# Shaping an antibody against the arabinose operon regulatory protein

The starting design is an antibody Fv aimed at the arabinose operon regulatory protein from Mycoplasmatota, and the modelling finds no settled way for it to sit on that target. Every structure and binding effect described here is computed, not measured.

Target: MNIKSHTNKTEQIIQNAVKYINSNYSDLNVSLESVSDYLNISVSYLSMLFSKNQKISFNKYLVKVRMEKAKELLKFTKDKVINISRLVGYNEVYYFSHSFKKYTGVSPKEFRANV

Starting design: VH: DVQLQESGPSLVKPSQTLSLTCSVTGDSVKVGSWSWIRKFPGNRLEYMGYVSYKRKTIYNPSLKSRISITRDTSKNQYYLDLNSVTTEDTATYYCANDLKNYWGQGTLVTVSA VL: DIVLTQSPATLSVTPGNSVSLSCRASQSIEMGLHWYQQKSHESPRLLIKFADLLESGIPSRFSGSGSGTDFTLSINSVETEDFGMYFCQQVYGKLYTFGGGTKLEIK

Structure prediction before any mutation:
Amino acid sequence: MNIKSHTNKTEQIIQNAVKYINSNYSDLNVSLESVSDYLNISVSYLSMLFSKNQKISFNKYLVKVRMEKAKELLKFTKDKVINISRLVGYNEVYYFSHSFKKYTGVSPKEFRANV
Amino acid sequence: DVQLQESGPSLVKPSQTLSLTCSVTGDSVKVGSWSWIRKFPGNRLEYMGYVSYKRKTIYNPSLKSRISITRDTSKNQYYLDLNSVTTEDTATYYCANDLKNYWGQGTLVTVSA
Amino acid sequence: DIVLTQSPATLSVTPGNSVSLSCRASQSIEMGLHWYQQKSHESPRLLIKFADLLESGIPSRFSGSGSGTDFTLSINSVETEDFGMYFCQQVYGKLYTFGGGTKLEIK
Repeated sequence: MNIKSHTNKTEQIIQNAVKYINSNYSDLNVSLESVSDYLNISVSYLSMLFSKNQKISFNKYLVKVRMEKAKELLKFTKDKVINISRLVGYNEVYYFSHSFKKYTGVSPKEFRANV
Repeated sequence: DVQLQESGPSLVKPSQTLSLTCSVTGDSVKVGSWSWIRKFPGNRLEYMGYVSYKRKTIYNPSLKSRISITRDTSKNQYYLDLNSVTTEDTATYYCANDLKNYWGQGTLVTVSA
Repeated sequence: DIVLTQSPATLSVTPGNSVSLSCRASQSIEMGLHWYQQKSHESPRLLIKFADLLESGIPSRFSGSGSGTDFTLSINSVETEDFGMYFCQQVYGKLYTFGGGTKLEIK
């Protein structure tokens, strides 16, 4: 077995998953299932690899990408919170606001007021 | 505790449809992947397929034209339909969530005239 | 389709001795392999996840190794309760597949 070749393939899978998420986070349909389909591997294998190599779960990583982009939009634009929620991949502003508060500790409105 | 229980006929005639139900308690079939696996008399295991998040299904190509796996989240059940059975479909059928290591006890289904 | 070939088909062993069971994949599956034990009239029992991770509650005499295409289940000092069927399963591809099994029997 070529240990270096194995390590490179695992890193390629994870790098491609991360790249896909970072490019597509605004699509509300991004999920373990859609990314695993894109990579042509199982959900089980992607979930295990992601947790092992990224030290956080796939879902936590996706939330992180979406919320960091939401913070940027709140800080540098005047867009309404409902529009920002859609731009970062949420179809309901209430759920977005709840997730944002869980992630940052404050509501989107409060976050914007303090930047 | 999570329990999976297969139910359905133990005898099916050739050319009929084999229909099985998996009743799940202690977890929700709405989340995750829920599968059917069978063991033939020669101790060979075959992964038949699964239904997962948003009703996406993956089927074994050898069964693709004959198999349907569906679920009913209100009853917390999922189902196997295998059309046009032959004696070669005689097996013990398991429902499973193998990612979480949940297995039913299995039910023997015999296909004979 | 990812085909798993298990060898040997049957392995006879005296309790107390150690054995190794082989599973070979038709293409690389990285670490995406599980090992199961199945005794008569029982459901499969998961032993090893992702090639080498021992499942909770499984005796430490069981271990797994390998990656890519060649995988091994090792049983150190076989006990009488260990006799039965052993299956590998790949979980790398979207459709999971099983190997043909190895029967472990008393010599």

HC and LC mark the antibody's heavy and light chains, and residues are numbered sequentially along each chain. Each variant is built on, and compared with, the best design so far, called the parent sequence.

## 1. Two valines

Q: What happens with LC Glu30 to Val in CDR-L1 and LC Tyr92 to Val in CDR-L3?

A: Computed binding goes down, and the parent sequence stays. Neither design can be placed reliably on the target, so contacts offer no explanation.

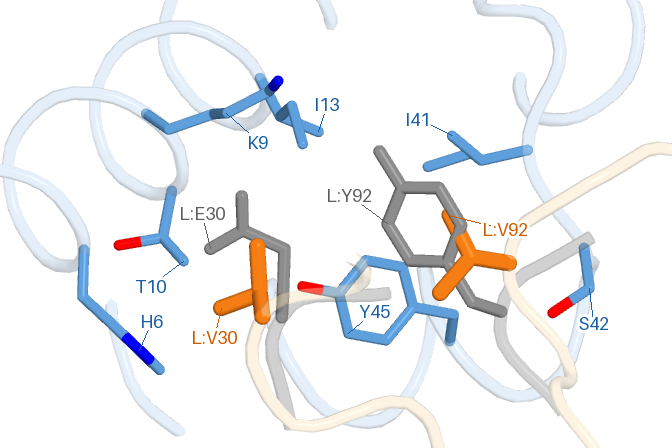
LC Glu30 to Val and LC Tyr92 to Val near target Thr10, Ile41 and Tyr45, with old side chains gray, new ones orange and target residues blue. Only one of the repeated predictions is pictured each time, with dashes for its possible hydrogen bonds; the text goes by what most predictions agree on, which may be fewer bonds.

## 2. Replacing two rings

Q: How about HC Tyr53 to Arg in CDR-H2 with LC Phe50 to Leu in CDR-L2?

A: Computed binding goes up, and both mutations enter the parent sequence. The antibody now has a defined position, with LC Leu50 against target Tyr45 and Met48, a plausible hydrophobic match. HC Arg53 only grazes target Glu33, though this variant cannot separate the two mutations' effects.

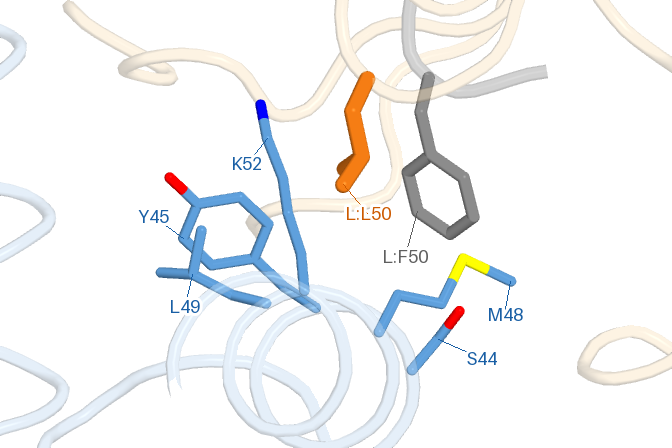
LC Phe50 to Leu beside target Tyr45 and Met48.

## 3. A pair in CDR-L3

Q: What do LC Gly93 to Val and LC Tyr96 to Lys do?

A: Computed binding holds about level, and neither is kept. LC position 93 brushes target Ser42 either way. LC Lys96 gives up the tyrosine's packing against target Ser42 and Ser44 but still hydrogen-bonds to the latter, which may limit the cost.

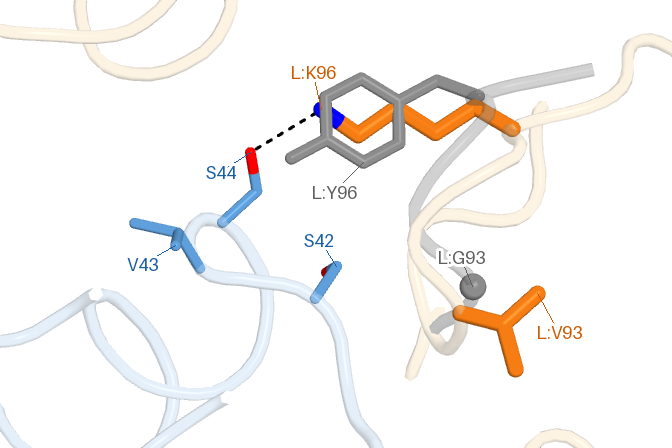
LC Gly93 to Val and LC Tyr96 to Lys near target Ser42 and Ser44.

## 4. Leucine at LC 92

Q: How does LC Tyr92 to Leu fare?

A: Computed binding goes down, so tyrosine stays. Leucine preserves the packing against target Tyr45 and the backbone-to-backbone hydrogen bond with target Ser42. It loses another bond to that serine and the contact with target Ile41, suggesting that the longer ring spans this patch better.

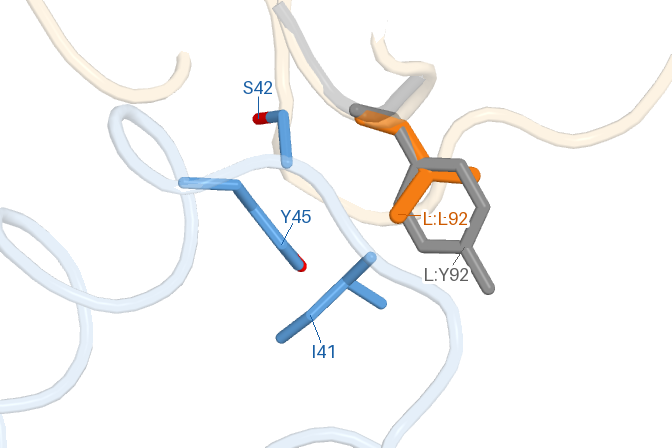
LC Tyr92 to Leu with target Ile41, Ser42 and Tyr45.

## 5. Leucine at LC 31

Q: Does LC Met31 to Leu in CDR-L1 make a difference?

A: Computed binding is essentially unchanged, and the mutation is set aside. Leucine adds contact with target Thr10, to no evident benefit. The hydrogen bond to target Tyr45 comes from the antibody's backbone and survives the swap.

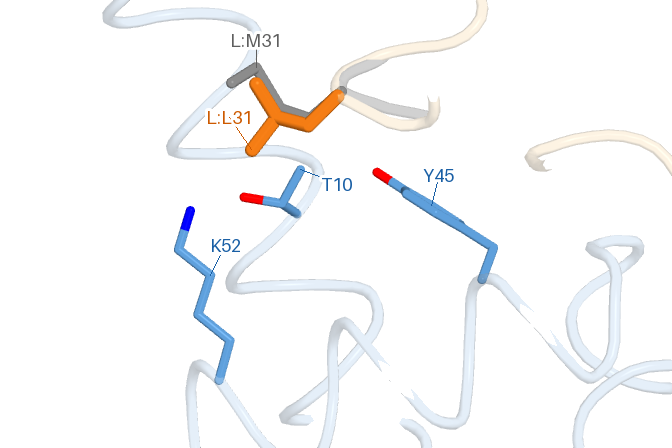
LC Met31 to Leu near target Thr10 and Tyr45.

## 6. Tyrosine at HC 33

Q: What follows from HC Ser33 to Tyr in CDR-H1?

A: Computed binding goes up sharply, making this the parent sequence. Serine has no lasting contact, whereas tyrosine rests against target Glu33 and Val43. Elsewhere, HC Lys56 meets target Glu33, HC Leu99 meets target Ser47, and LC Tyr96 gains a hydrogen bond to target Ser44. The ring seems to fill a gap and help seat the neighbouring loops.

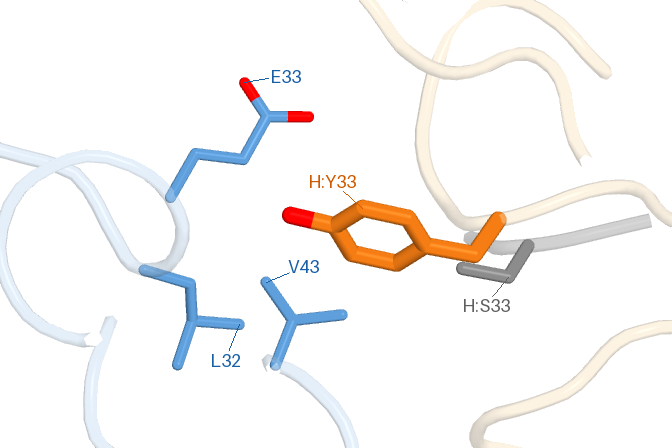
HC Ser33 to Tyr with target Leu32, Glu33 and Val43.

## 7. The first loop of each chain

Q: What about HC Tyr33 to Thr with LC Glu30 to Leu?

A: Computed binding goes far down, and both are dropped. Threonine loses the ring's contacts with target Glu33 and Val43, and the neighbouring gains of variant 6 vanish. LC Leu30 trades glutamate's hydrogen bond and packing with target Tyr45 for contact with target His6, Lys9 and Thr10. Either mutation could contribute.

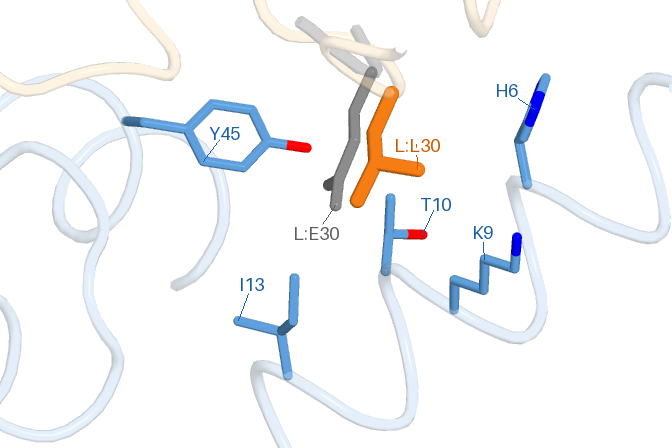
LC Glu30 to Leu near target His6, Lys9, Thr10 and Tyr45.

## 8. Asparagine and tryptophan

Q: What if HC Tyr33 to Asn comes with HC Leu99 to Trp in CDR-H3?

A: Computed binding goes down steeply, leaving the parent sequence in place. Asparagine makes no steady contact, while tryptophan reaches target Leu32 and Val43 but leaves target Ser47. A new salt bridge from HC Arg53 to target Glu33 apparently cannot offset the losses, which include that glutamate's hydrogen bond with HC Ser52.

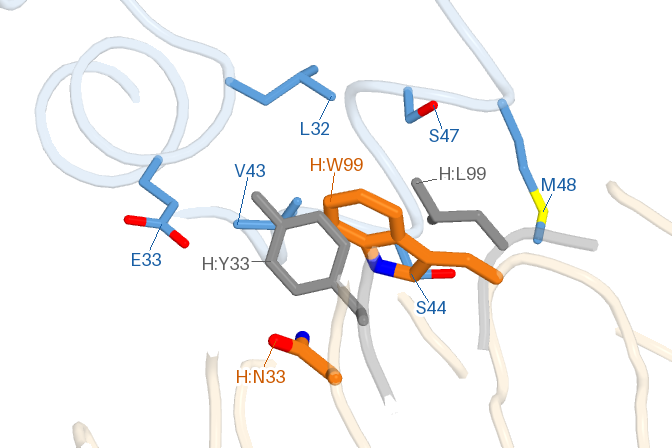
HC Tyr33 to Asn and HC Leu99 to Trp near target Leu32, Glu33, Val43 and Ser47.

## 9. Lysine at HC 33

Q: What does HC Tyr33 to Lys do alone?

A: It sends computed binding far down and is discarded. The antibody no longer has a dependable position on the target. A positive charge might seem a match for target Glu33, but the ring's packing there and against target Val43 appears to matter more.

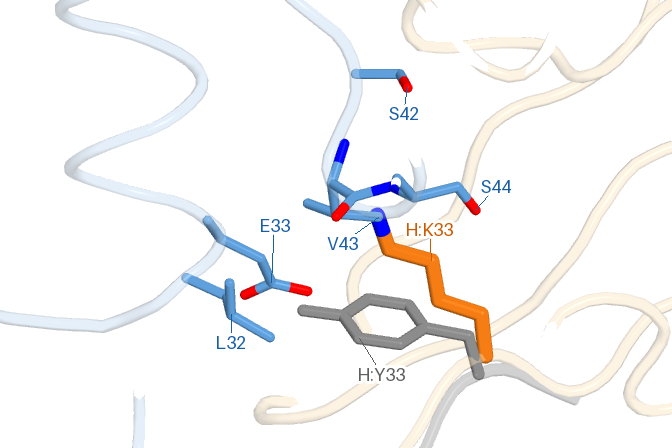
HC Tyr33 to Lys, laid onto the earlier design's pose, near target Glu33 and Val43.

## 10. Three loops at once

Q: How do HC Leu99 to Thr, LC His34 to Leu and LC Lys94 to Ser combine?

A: Computed binding stays about the same, and none is retained. HC Thr99 only skims target Ser44 and Ser47, and LC Ser94 loses lysine's salt bridge to target Asp37. LC Leu34 maintains contact with target Met48. New light-chain packing against target Ser44, Met48 and Leu49 may balance the losses.

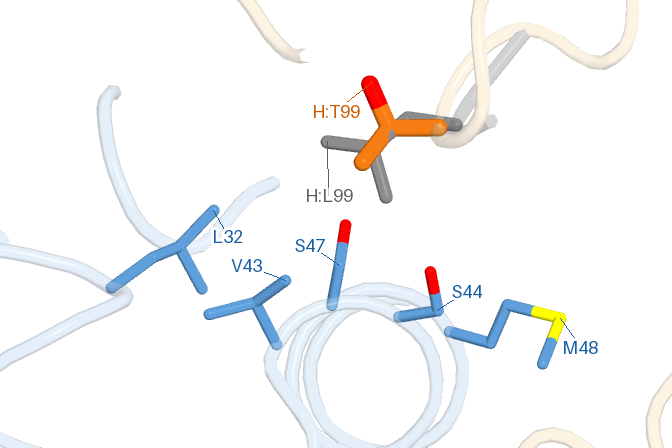
HC Leu99 to Thr beside target Ser44 and Ser47.

## 11. A pair in CDR-L2

Q: What comes of LC Leu50 to Phe with LC Asp52 to Gly?

A: Computed binding goes down, so neither carries forward. Phenylalanine still lies against target Tyr45 and Met48, but glycine cannot form aspartate's salt bridge to target Lys52. LC Leu53 also loses that lysine, and LC His34 loses target Met48. The cost could come from either mutation.

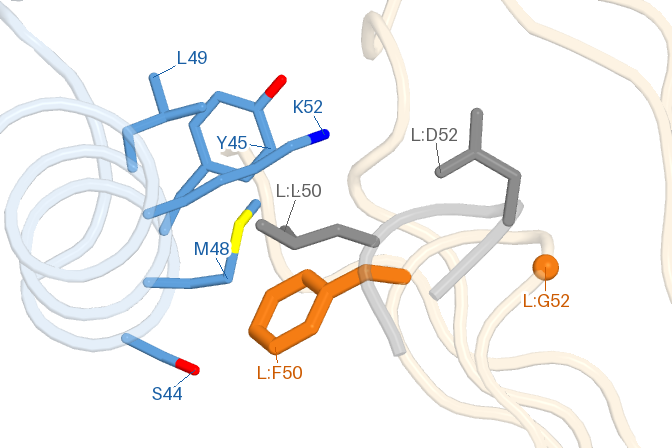
LC Leu50 to Phe and LC Asp52 to Gly near target Tyr45, Met48 and Lys52.

## 12. CDR-H3 with CDR-L2

Q: And HC Asn101 to Gly, LC Leu50 to Phe and LC Leu53 to Val together?

A: Down goes computed binding, and the parent sequence stands. HC position 101 has no steady contact either way. The shorter LC Val53 no longer reaches target Lys52, while LC Phe50 adds contact with target Ser44. Contacts elsewhere with target Tyr45, Ser47 and Met48 are lost, so there are several possible causes.

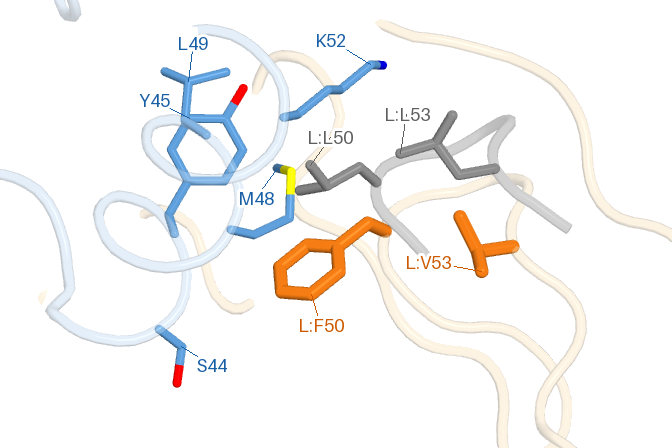
LC Leu50 to Phe and LC Leu53 to Val near target Ser44, Met48 and Lys52.

## 13. Phenylalanine and histidine

Q: What results from LC Leu50 to Phe plus LC Tyr96 to His?

A: Computed binding goes down a long way, and both are rejected. LC Phe50 keeps leucine's partners, but histidine merely brushes target Ser42, losing tyrosine's packing and hydrogen bonds with target Ser44. The salt bridge from LC Asp52 to target Lys52 also breaks. These losses probably add together.

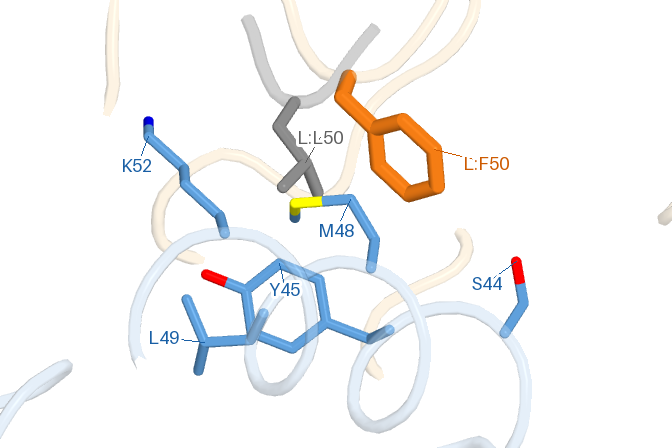
LC Leu50 to Phe with target Tyr45, Met48 and Lys52.

## 14. Tyrosine at LC 94

Q: How does the design respond to LC Lys94 to Tyr in CDR-L3?

A: Computed binding goes down, and lysine remains. The ring settles against target Ile41 and Ser42, but the salt bridge to target Asp37 disappears, as does a hydrogen bond from LC Tyr96 to target Ser44. Variant 10 loses the same bridge without a net cost, so charge may be only part of the story.

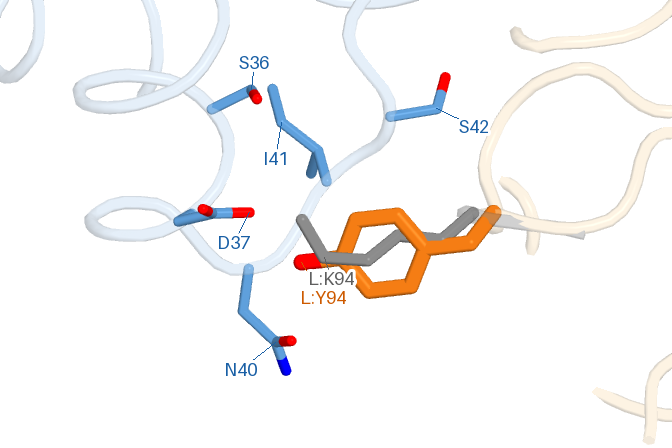
LC Lys94 to Tyr near target Asp37, Ile41 and Ser42.

## 15. Glutamine at LC 91

Q: What is the effect of LC Val91 to Gln in CDR-L3?

A: Computed binding hardly moves, so valine stays. Glutamine keeps the backbone hydrogen bond to target Ser42 and adds packing and a hydrogen bond with target Ser44. LC Tyr96 loses a bond to that same serine, which suggests an even trade.

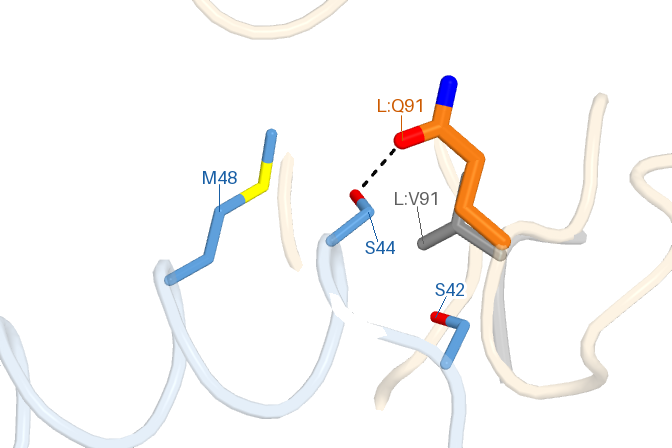
LC Val91 to Gln beside target Ser42 and Ser44.

## 16. Phenylalanine at LC 50

Q: What does LC Leu50 to Phe do by itself?

A: Computed binding goes down, and leucine is retained. The ring touches target Ser44 as well as target Tyr45 and Met48. However, HC Leu99 leaves target Ser47, LC His34 leaves target Met48, and LC Glu30 loses its hydrogen bond to target Tyr45. The extra bulk probably disturbs the surrounding fit, consistent with every variant that restores this phenylalanine.

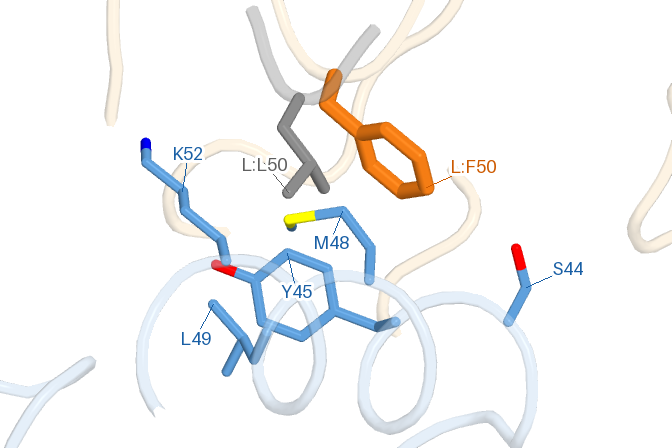
LC Leu50 to Phe near target Ser44, Tyr45 and Met48.

## 17. Two tyrosines and a leucine

Q: What happens when HC Lys56 to Tyr and HC Ile58 to Tyr, both in CDR-H2, accompany LC Met31 to Leu?

A: Computed binding goes up, and all three are kept. HC Tyr56 takes over lysine's packing against target Glu33, HC Tyr58 makes no steady contact, and the packing at LC position 31 shifts from target His6 to target Thr10. The benefit may be indirect, since HC Tyr33 gains a hydrogen bond to target Glu33 and HC Tyr50 meets target Val43. The leucine alone is neutral on an earlier parent sequence, hinting at the tyrosines without isolating either.

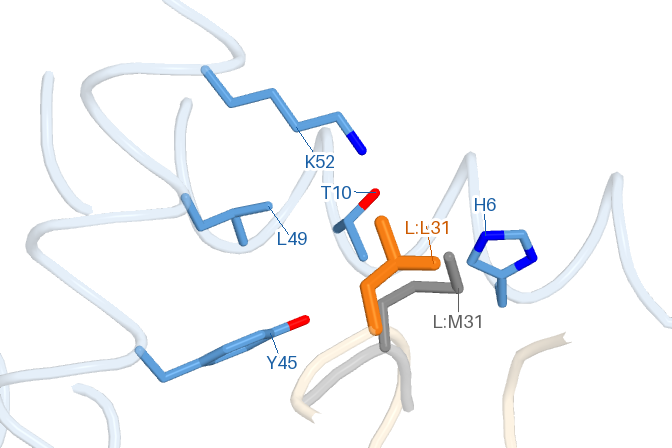
LC Met31 to Leu near target His6, Thr10 and Tyr45.

## What this target wants from a binder

Variant 17 is the best design overall, with a confidently modelled interface and computed binding far above the start. It carries HC Ser33 to Tyr, HC Tyr53 to Arg, HC Lys56 to Tyr, HC Ile58 to Tyr, LC Met31 to Leu and LC Phe50 to Leu.

Final design: VH: DVQLQESGPSLVKPSQTLSLTCSVTGDSVKVGYWSWIRKFPGNRLEYMGYVSRKRYTYYNPSLKSRISITRDTSKNQYYLDLNSVTTEDTATYYCANDLKNYWGQGTLVTVSA VL: DIVLTQSPATLSVTPGNSVSLSCRASQSIELGLHWYQQKSHESPRLLIKLADLLESGIPSRFSGSGSGTDFTLSINSVETEDFGMYFCQQVYGKLYTFGGGTKLEIK

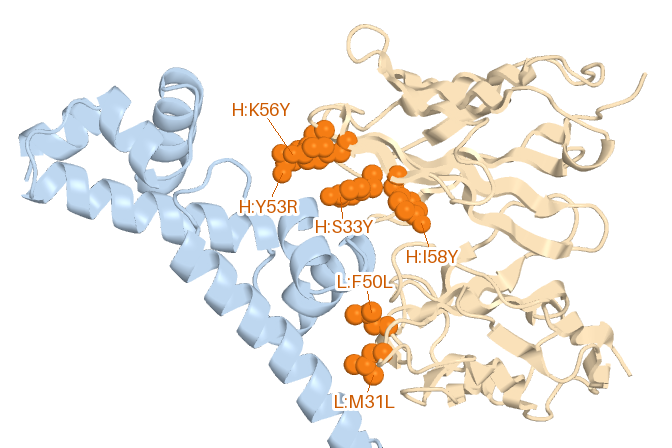
The whole final complex, with the target pale blue, the antibody pale orange and side chains that differ from the start as orange spheres.

The predictions favor tyrosine at HC 33, covering target Leu32, Glu33 and Val43, and leucine at LC 50, fitting against target Tyr45 and Met48. They also favor LC Tyr92 across target Ile41 and Tyr45, and a side chain at LC 96 that hydrogen-bonds to target Ser44, as tyrosine does.

Around that core the evidence is less direct. It supports LC Lys94 opposite target Asp37, LC Glu30 bonding to target Tyr45, LC Leu53 reaching target Lys52, and the CDR-H2 tyrosines together with LC Leu31.

The predictions argue against small polar residues or lysine at HC 33, phenylalanine at LC 50, leucine at LC 92 and tyrosine at LC 94. They also give little reason to add a contact when it costs a neighbouring residue its own.